Engineer: How does a nanobody grip a helical surface where oily phenylalanines lie among glutamines and charged side chains? It has to cover the hydrophobic groups without stranding the polar ones. The target is the cell fate regulator YlbF from Carboxydocella.

Target: MSKVIEKARELAFALSECPELKEVREAEIAMNKDPEALEIIAEFQEKQQEFQEAFFAGRELTPEQELVRAAIESKMENNPSIRRYLEAQHQLEKLLQTVNTVIGQALSGDSACGSGGCASCGSTCG

Starting nanobody: QVQLVESGGRLVQTGGSLRLSCAASGDTLRILNVGWFRQAPGKEREFVAAISWSGGDTYYADSVAGRFTISRDNAKNTVALQMNSLKPEDTAIYYCAAQREILGMPLRNYWGQGTQVTVSS

Predicted structure:
Amino acid sequence: MSKVIEKARELAFALSECPELKEVREAEIAMNKDPEALEIIAEFQEKQQEFQEAFFAGRELTPEQELVRAAIESKMENNPSIRRYLEAQHQLEKLLQTVNTVIGQALSGDSACGSGGCASCGSTCG
Amino acid sequence: QVQLVESGGRLVQTGGSLRLSCAASGDTLRILNVGWFRQAPGKEREFVAAISWSGGDTYYADSVAGRFTISRDNAKNTVALQMNSLKPEDTAIYYCAAQREILGMPLRNYWGQGTQVTVSS
């Protein structure tokens, strides 16, 4: 097993135990116990297909649709359990971006990872 | 807030190729899809191609399938549209658009200013 893979497994374990991920999980549980939050999410779920269809049609939302979109956004911003969940997700995403930045800095300064030259290190997804 | 800047539009000959680029900046962590749309003179804006931000899934309009390829460069936060076998009917202003998600669902879209592509006979 390469040293790189060994360290990647150690990173994965640290991520699985990190407080950011714990908070996402706890915030999700709390949000799922909040009837008001569930109602807001259900309203959003009913309308999201409409927003998706407008995007793929290349259309702006109508003024009526925009009012509904803005109202849903406002309700989510004003619900404490939804806000907690969104903030938790944001903090986890920031952590992951920091990890990616650290990895990217190592690659930009030296030889390619693995065997010399990442000839096909093209975009795998992601 | 997401800001989108297109580049690469120009005049090309029928049968030629062109690569458009869209640079995304701002809060790019919550993007669900990025896509290309076009508006020809006297027509409504129409979908061309899209790519999912996280999964790399691609979607194409029937009119461009097999000729255009959308791709993402994760390191540069850019999305590119490689346009091959260009035809005069591909002449349009090409817009980049990003679909922002909340709770895994689309909520808000952002649009660039557009870049002109002209395909001469």

Analyst: Every structure and binding change here comes from computation, not measurement. Residues are numbered sequentially along each chain, with no antibody scheme.

Engineer: The first round makes M105T and N109I in the binder's CDR3 loop. M105 lies against the target's F44, Q45 and Q48, and N109 against its F55. What happens?

Analyst: Predicted binding is much weaker, and the starting design remains the template, the best design so far. No reliable bound structure emerges. Threonine may lack methionine's reach, but either edit could be responsible.

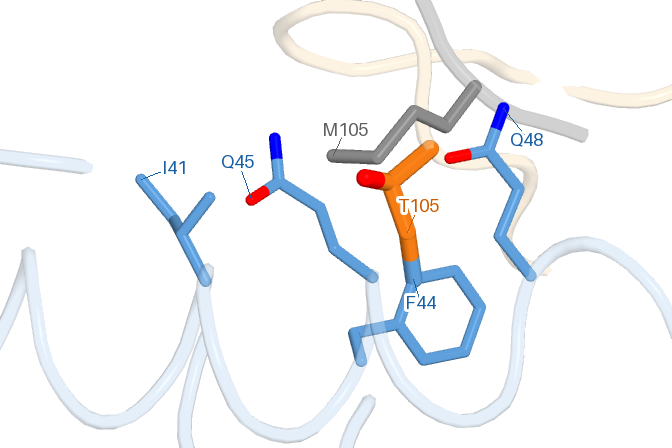
M105T near target I41, F44, Q45 and Q48, with the old side chain gray, the new one orange and target residues blue. Here and below, any dashes link polar atoms that lie close in one sampled model; the description keeps to bonds found in a majority of the models.

Engineer: What about N109T alone, changing the asparagine that touches target F55?

Analyst: It is predicted to impair binding severely and is dropped. The binder's placement becomes uncertain, so contacts offer no explanation.

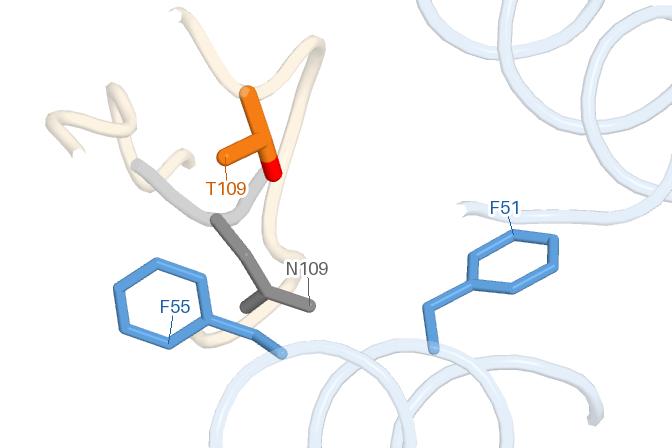
N109T beside target F51 and F55.

Engineer: In CDR1, R30N comes with L32F. R30 forms a salt bridge with target E93, while L32 has no consistent partner.

Analyst: The pair makes predicted binding far weaker, so neither is kept. The new contacts are unresolved. Neutral asparagine cannot form that salt bridge, which may matter, though the bulkier phenylalanine could also disturb the loop.

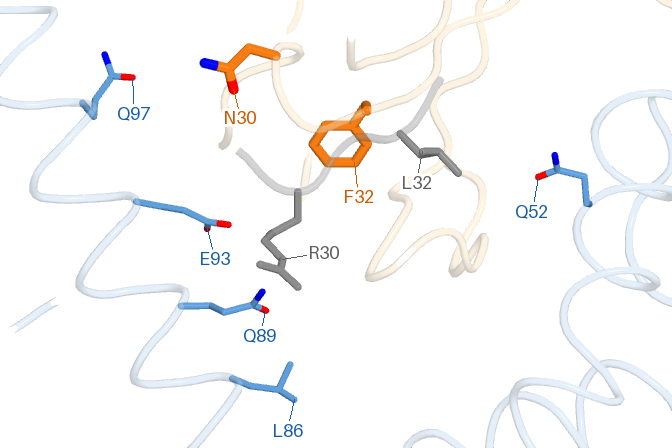
R30N and L32F, laid onto the earlier design's pose, with target Q52, L86, Q89, E93 and Q97.

Engineer: And L29R with Q99H? L29 rests on target E93. Q99 hydrogen-bonds to target Q52 and touches F55.

Analyst: Modelled binding falls sharply, and the template stands. Arginine near a glutamate might seem attractive, but no dependable structure supports that pairing. Histidine may also fail to reproduce glutamine's hydrogen bond.

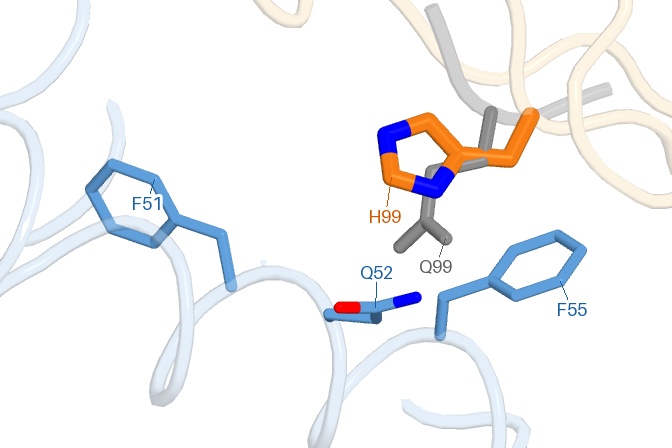
Q99H beside target F51, Q52 and F55.

Engineer: Next are S54A and R108K. S54, in CDR2, has no stable contact. R108 forms a salt bridge with target E73, close to the target's like-charged R69.

Analyst: These are predicted to impair binding greatly and are discarded. The complex is poorly defined. Lysine retains the charge, so arginine's reach and broad charged tip may matter, unless the serine edit is the cause.

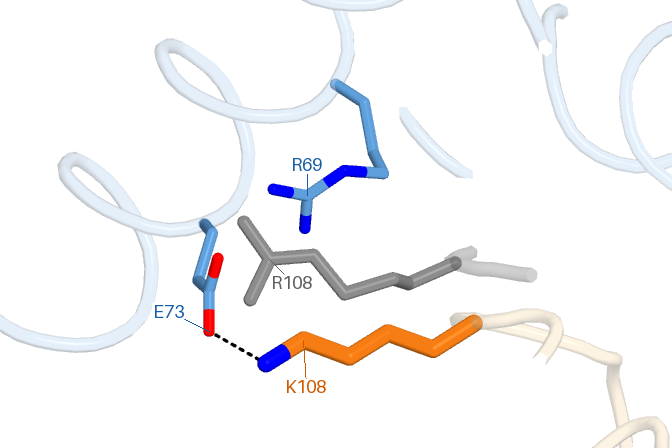
R108K with target R69 and E73.

Engineer: How do P106H and L107I fare? P106 meets the target's Q48 and Q52, and L107 its F44, R69 and E73.

Analyst: Predicted binding is much weaker than the template's, with no clear docking position. Losing proline's rigid ring, or moving a side-chain branch nearer the backbone, could reshape CDR3.

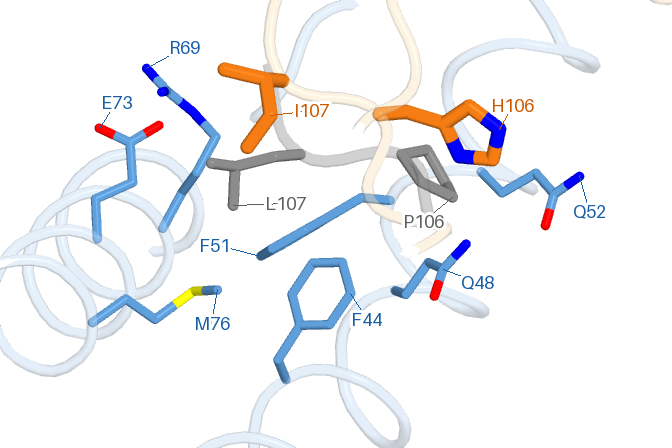
P106H and L107I among target F44, Q48, Q52, R69 and E73.

Engineer: Now L29N and Q99Y replace the leucine on target E93 and the glutamine on target Q52 and F55.

Analyst: A large loss of binding is predicted, so both are set aside. The geometry is uncertain. Both pairs tried here make position 29 polar and put a ring at 99, so those effects cannot be separated.

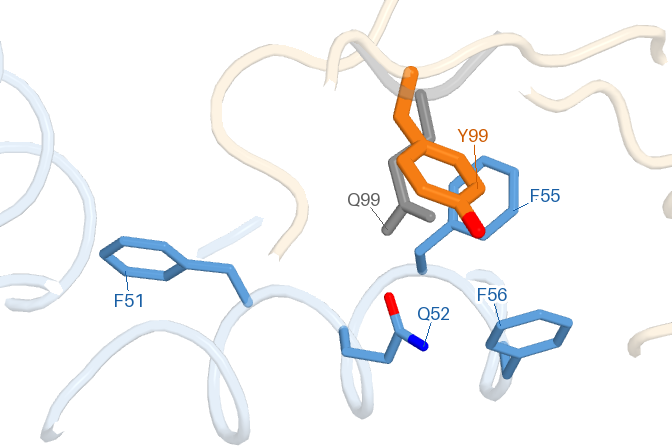
Q99Y, laid onto the earlier design's pose, near target F51, Q52, F55 and F56.

Engineer: What does R30K do by itself, at the salt bridge to target E93?

Analyst: It leaves predicted binding far weaker, and R30 stays. There are no trustworthy new contacts to inspect, but positive charge alone appears insufficient. Arginine's ability to donate hydrogen bonds from several nitrogens may count.

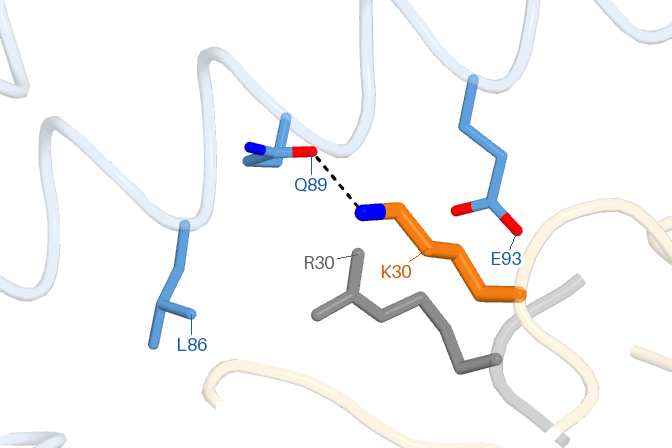
R30K near target L86, Q89 and E93.

Engineer: T28I changes a CDR1 threonine with no lasting target contact.

Analyst: Predicted binding is stronger, and this becomes the template. I28 has no regular partner either, so contacts do not explain the gain. An effect on loop shape is possible.

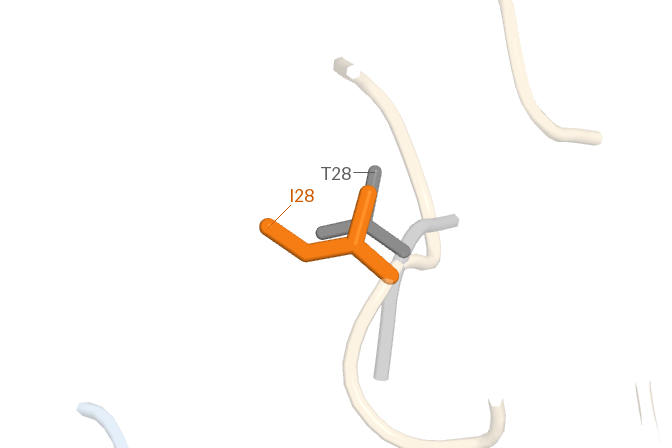
T28I, with no target residue close enough to be drawn.

Engineer: On that template come L29Y and N109T. L29 now touches target E93 and Q97, and N109 still meets target F55.

Analyst: Together they are predicted to improve binding, and both carry forward. Y29 lies against target H90 and Q97, while T109 stays on F55. Binder Y59 gains contact with target F56, and binder A97 loses F55. Tyrosine's broad ring may cover the helix better, but its contribution is not isolated. Since N109T alone hurts the starting design, its effect seems to depend on the rest of the sequence.

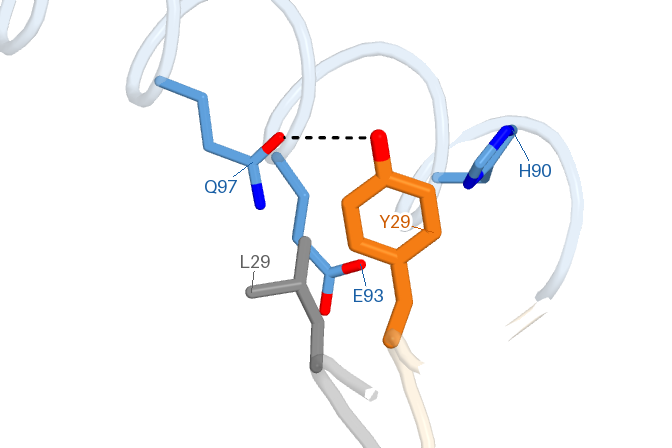
L29Y beside target H90, E93 and Q97.

Engineer: What of R30N with L103W? In this template R30 hydrogen-bonds to the backbone of target L86, and L103 nestles against target I41, Y85 and L86.

Analyst: Expected binding drops steeply, and neither edit is retained. No settled complex appears. Asparagine may be too short for that backbone bond, consistent with the earlier losses on replacing R30, and tryptophan may crowd leucine's site.

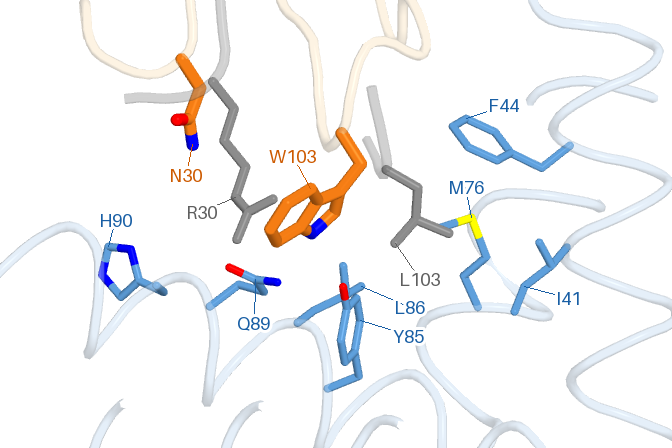
L103W and R30N with target I41, F44, Y85, L86 and Q89.

Engineer: This round pairs N33V with P106N. N33, in CDR1, touches target F55, and P106 sits against target Q48 and Q52.

Analyst: Predicted binding is much weaker, so the template holds. The new contacts cannot be assigned. Both variants lacking P106 fare poorly, suggesting that it braces the loop, though each carries another edit.

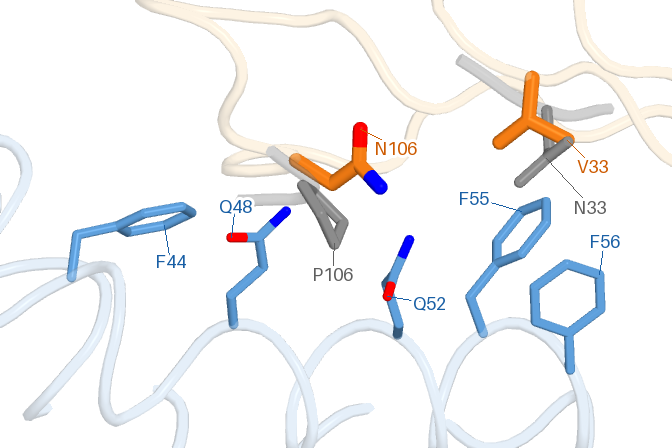
P106N and N33V near target Q48, Q52, F55 and F56.

Engineer: And N33W with L107F? The asparagine contacts target F55, and the leucine target F44, R69 and E73.

Analyst: This pair is predicted to improve binding and enters the template. W33 spans target F55 and F56. F107 keeps leucine's partners and adds target F51, I72 and M76, while binder W111 picks up target E60. The larger rings plausibly bury more hydrophobic surface, though neither earns the credit alone.

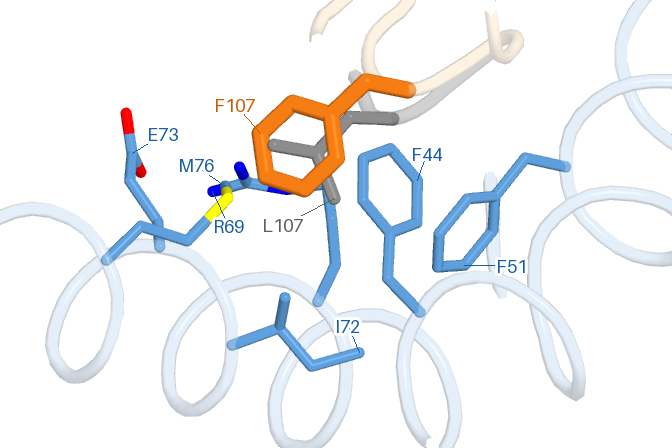
L107F among target F44, F51, R69, I72, E73 and M76.

Engineer: R100E and I102V are both in CDR3. R100 has no persistent contact, while I102 touches target F44, M76 and L86.

Analyst: Binding is predicted to be stronger, and the template takes both. V102 keeps the same partners, and E100 still has no steady one, so the contacts leave the gain unexplained. The charge reversal might act indirectly, or valine might fit more easily.

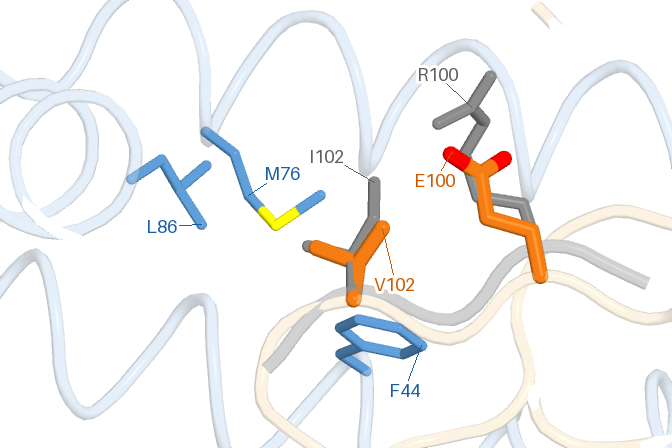
I102V and R100E with target F44, M76 and L86.

Engineer: Then L103D and T109I? L103 now contacts the target's M31, I41, Y85 and L86, and T109 its F55.

Analyst: They are predicted to impair binding heavily and are not adopted. The binder has no well-defined placement. Burying aspartate's charge among hydrophobic residues is probably costly, though isoleucine may contribute.

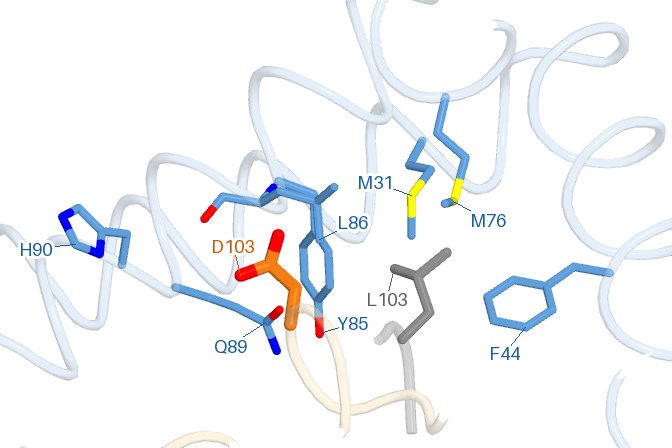
L103D, laid onto the earlier design's pose, near target M31, F44, Y85 and L86.

Engineer: L103G changes that same leucine, alongside F107Y. F107 lies among target F44, F51, R69, I72, E73 and M76.

Analyst: Predicted binding is far weaker, leaving the template unchanged. G103 only grazes target L86 and Q89. Y107 retains F44, F51 and R69 and hydrogen-bonds to R69, but loses I72, E73 and M76. Binder Y29 trades target E93 for K94. Lost packing at both edited positions likely outweighs the new bond.

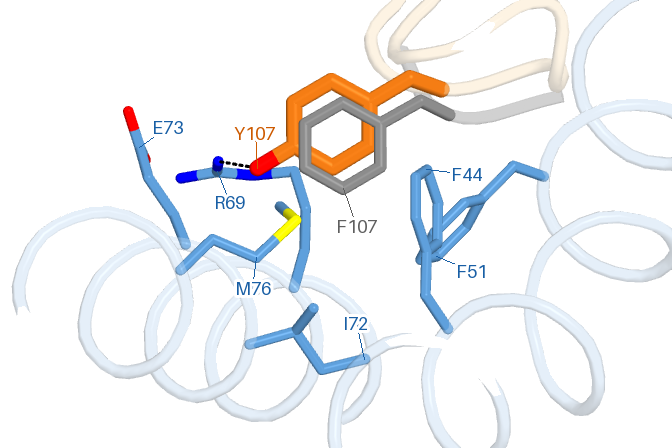
F107Y among target F44, F51, R69, I72, E73 and M76.

Engineer: What about F107H with T109N, replacing that phenylalanine and the threonine on target F55?

Analyst: Predicted binding is weaker, though less drastically, and both are dropped. N109 still touches F55. H107 contacts target F44, R69 and E73 and hydrogen-bonds to R69, but gives up F51, I72 and M76. Again, a polar bond seems a poor exchange for hydrophobic contact, although the edit at 109 may share the blame.

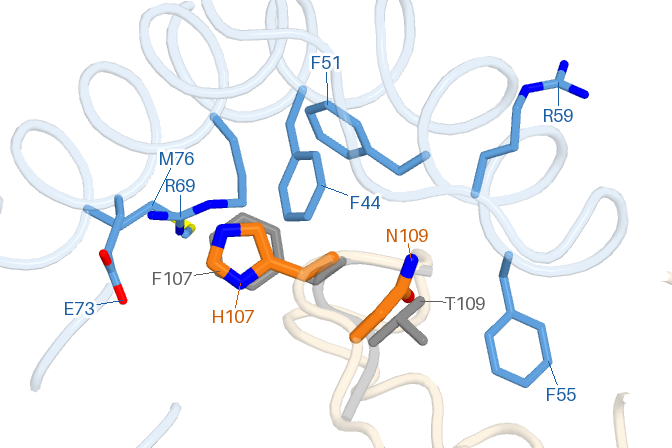
F107H and T109N with target F44, F51, F55, R69, E73 and M76.

Engineer: Which design comes out best overall?

Analyst: The one carrying T28I, L29Y, N33W, R100E, I102V, L107F and N109T. Its predicted binding is much stronger than the starting design's, and its interface is modelled with confidence.

Final nanobody: QVQLVESGGRLVQTGGSLRLSCAASGDIYRILWVGWFRQAPGKEREFVAAISWSGGDTYYADSVAGRFTISRDNAKNTVALQMNSLKPEDTAIYYCAAQEEVLGMPFRTYWGQGTQVTVSS

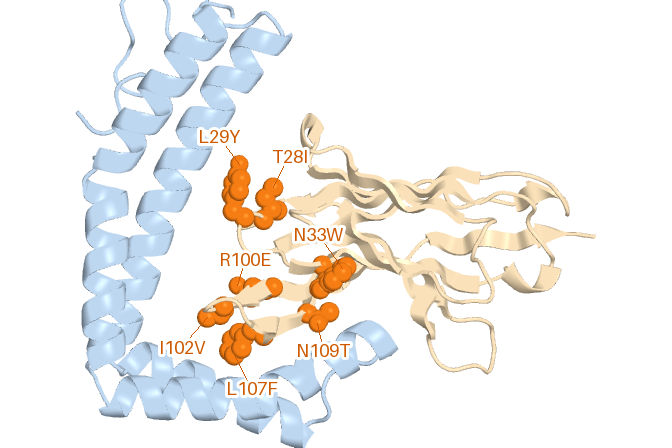
The whole final complex, with the target pale blue, the binder pale orange and side chains that differ from the start as orange spheres.

Engineer: So what does this target want from a binder?

Analyst: The predictions favor hydrophobic side chains sized to their sites. In CDR3, that means phenylalanine at 107 reaching target F44, F51, I72 and M76, leucine at 103 against target M31, I41, Y85 and L86, and a compact aliphatic residue at 102. Binder W33 and framework F37 cover target F55 and F56, helped by binder F47 and T109, while Y29 lies along target E93 and Q97. Isoleucine is favored at 28 despite lacking a steady contact.

They also favor keeping R30, where even lysine falls short. Less certainly, because the edits come in pairs, they support keeping Q99 for its hydrogen bond, now to the backbone of target F51, M105 and P106 for packing around target Q48, and R108 for its salt bridge to target E73. With the same caution, they argue against charge, glycine or great bulk at 103, and against polar rings at 107.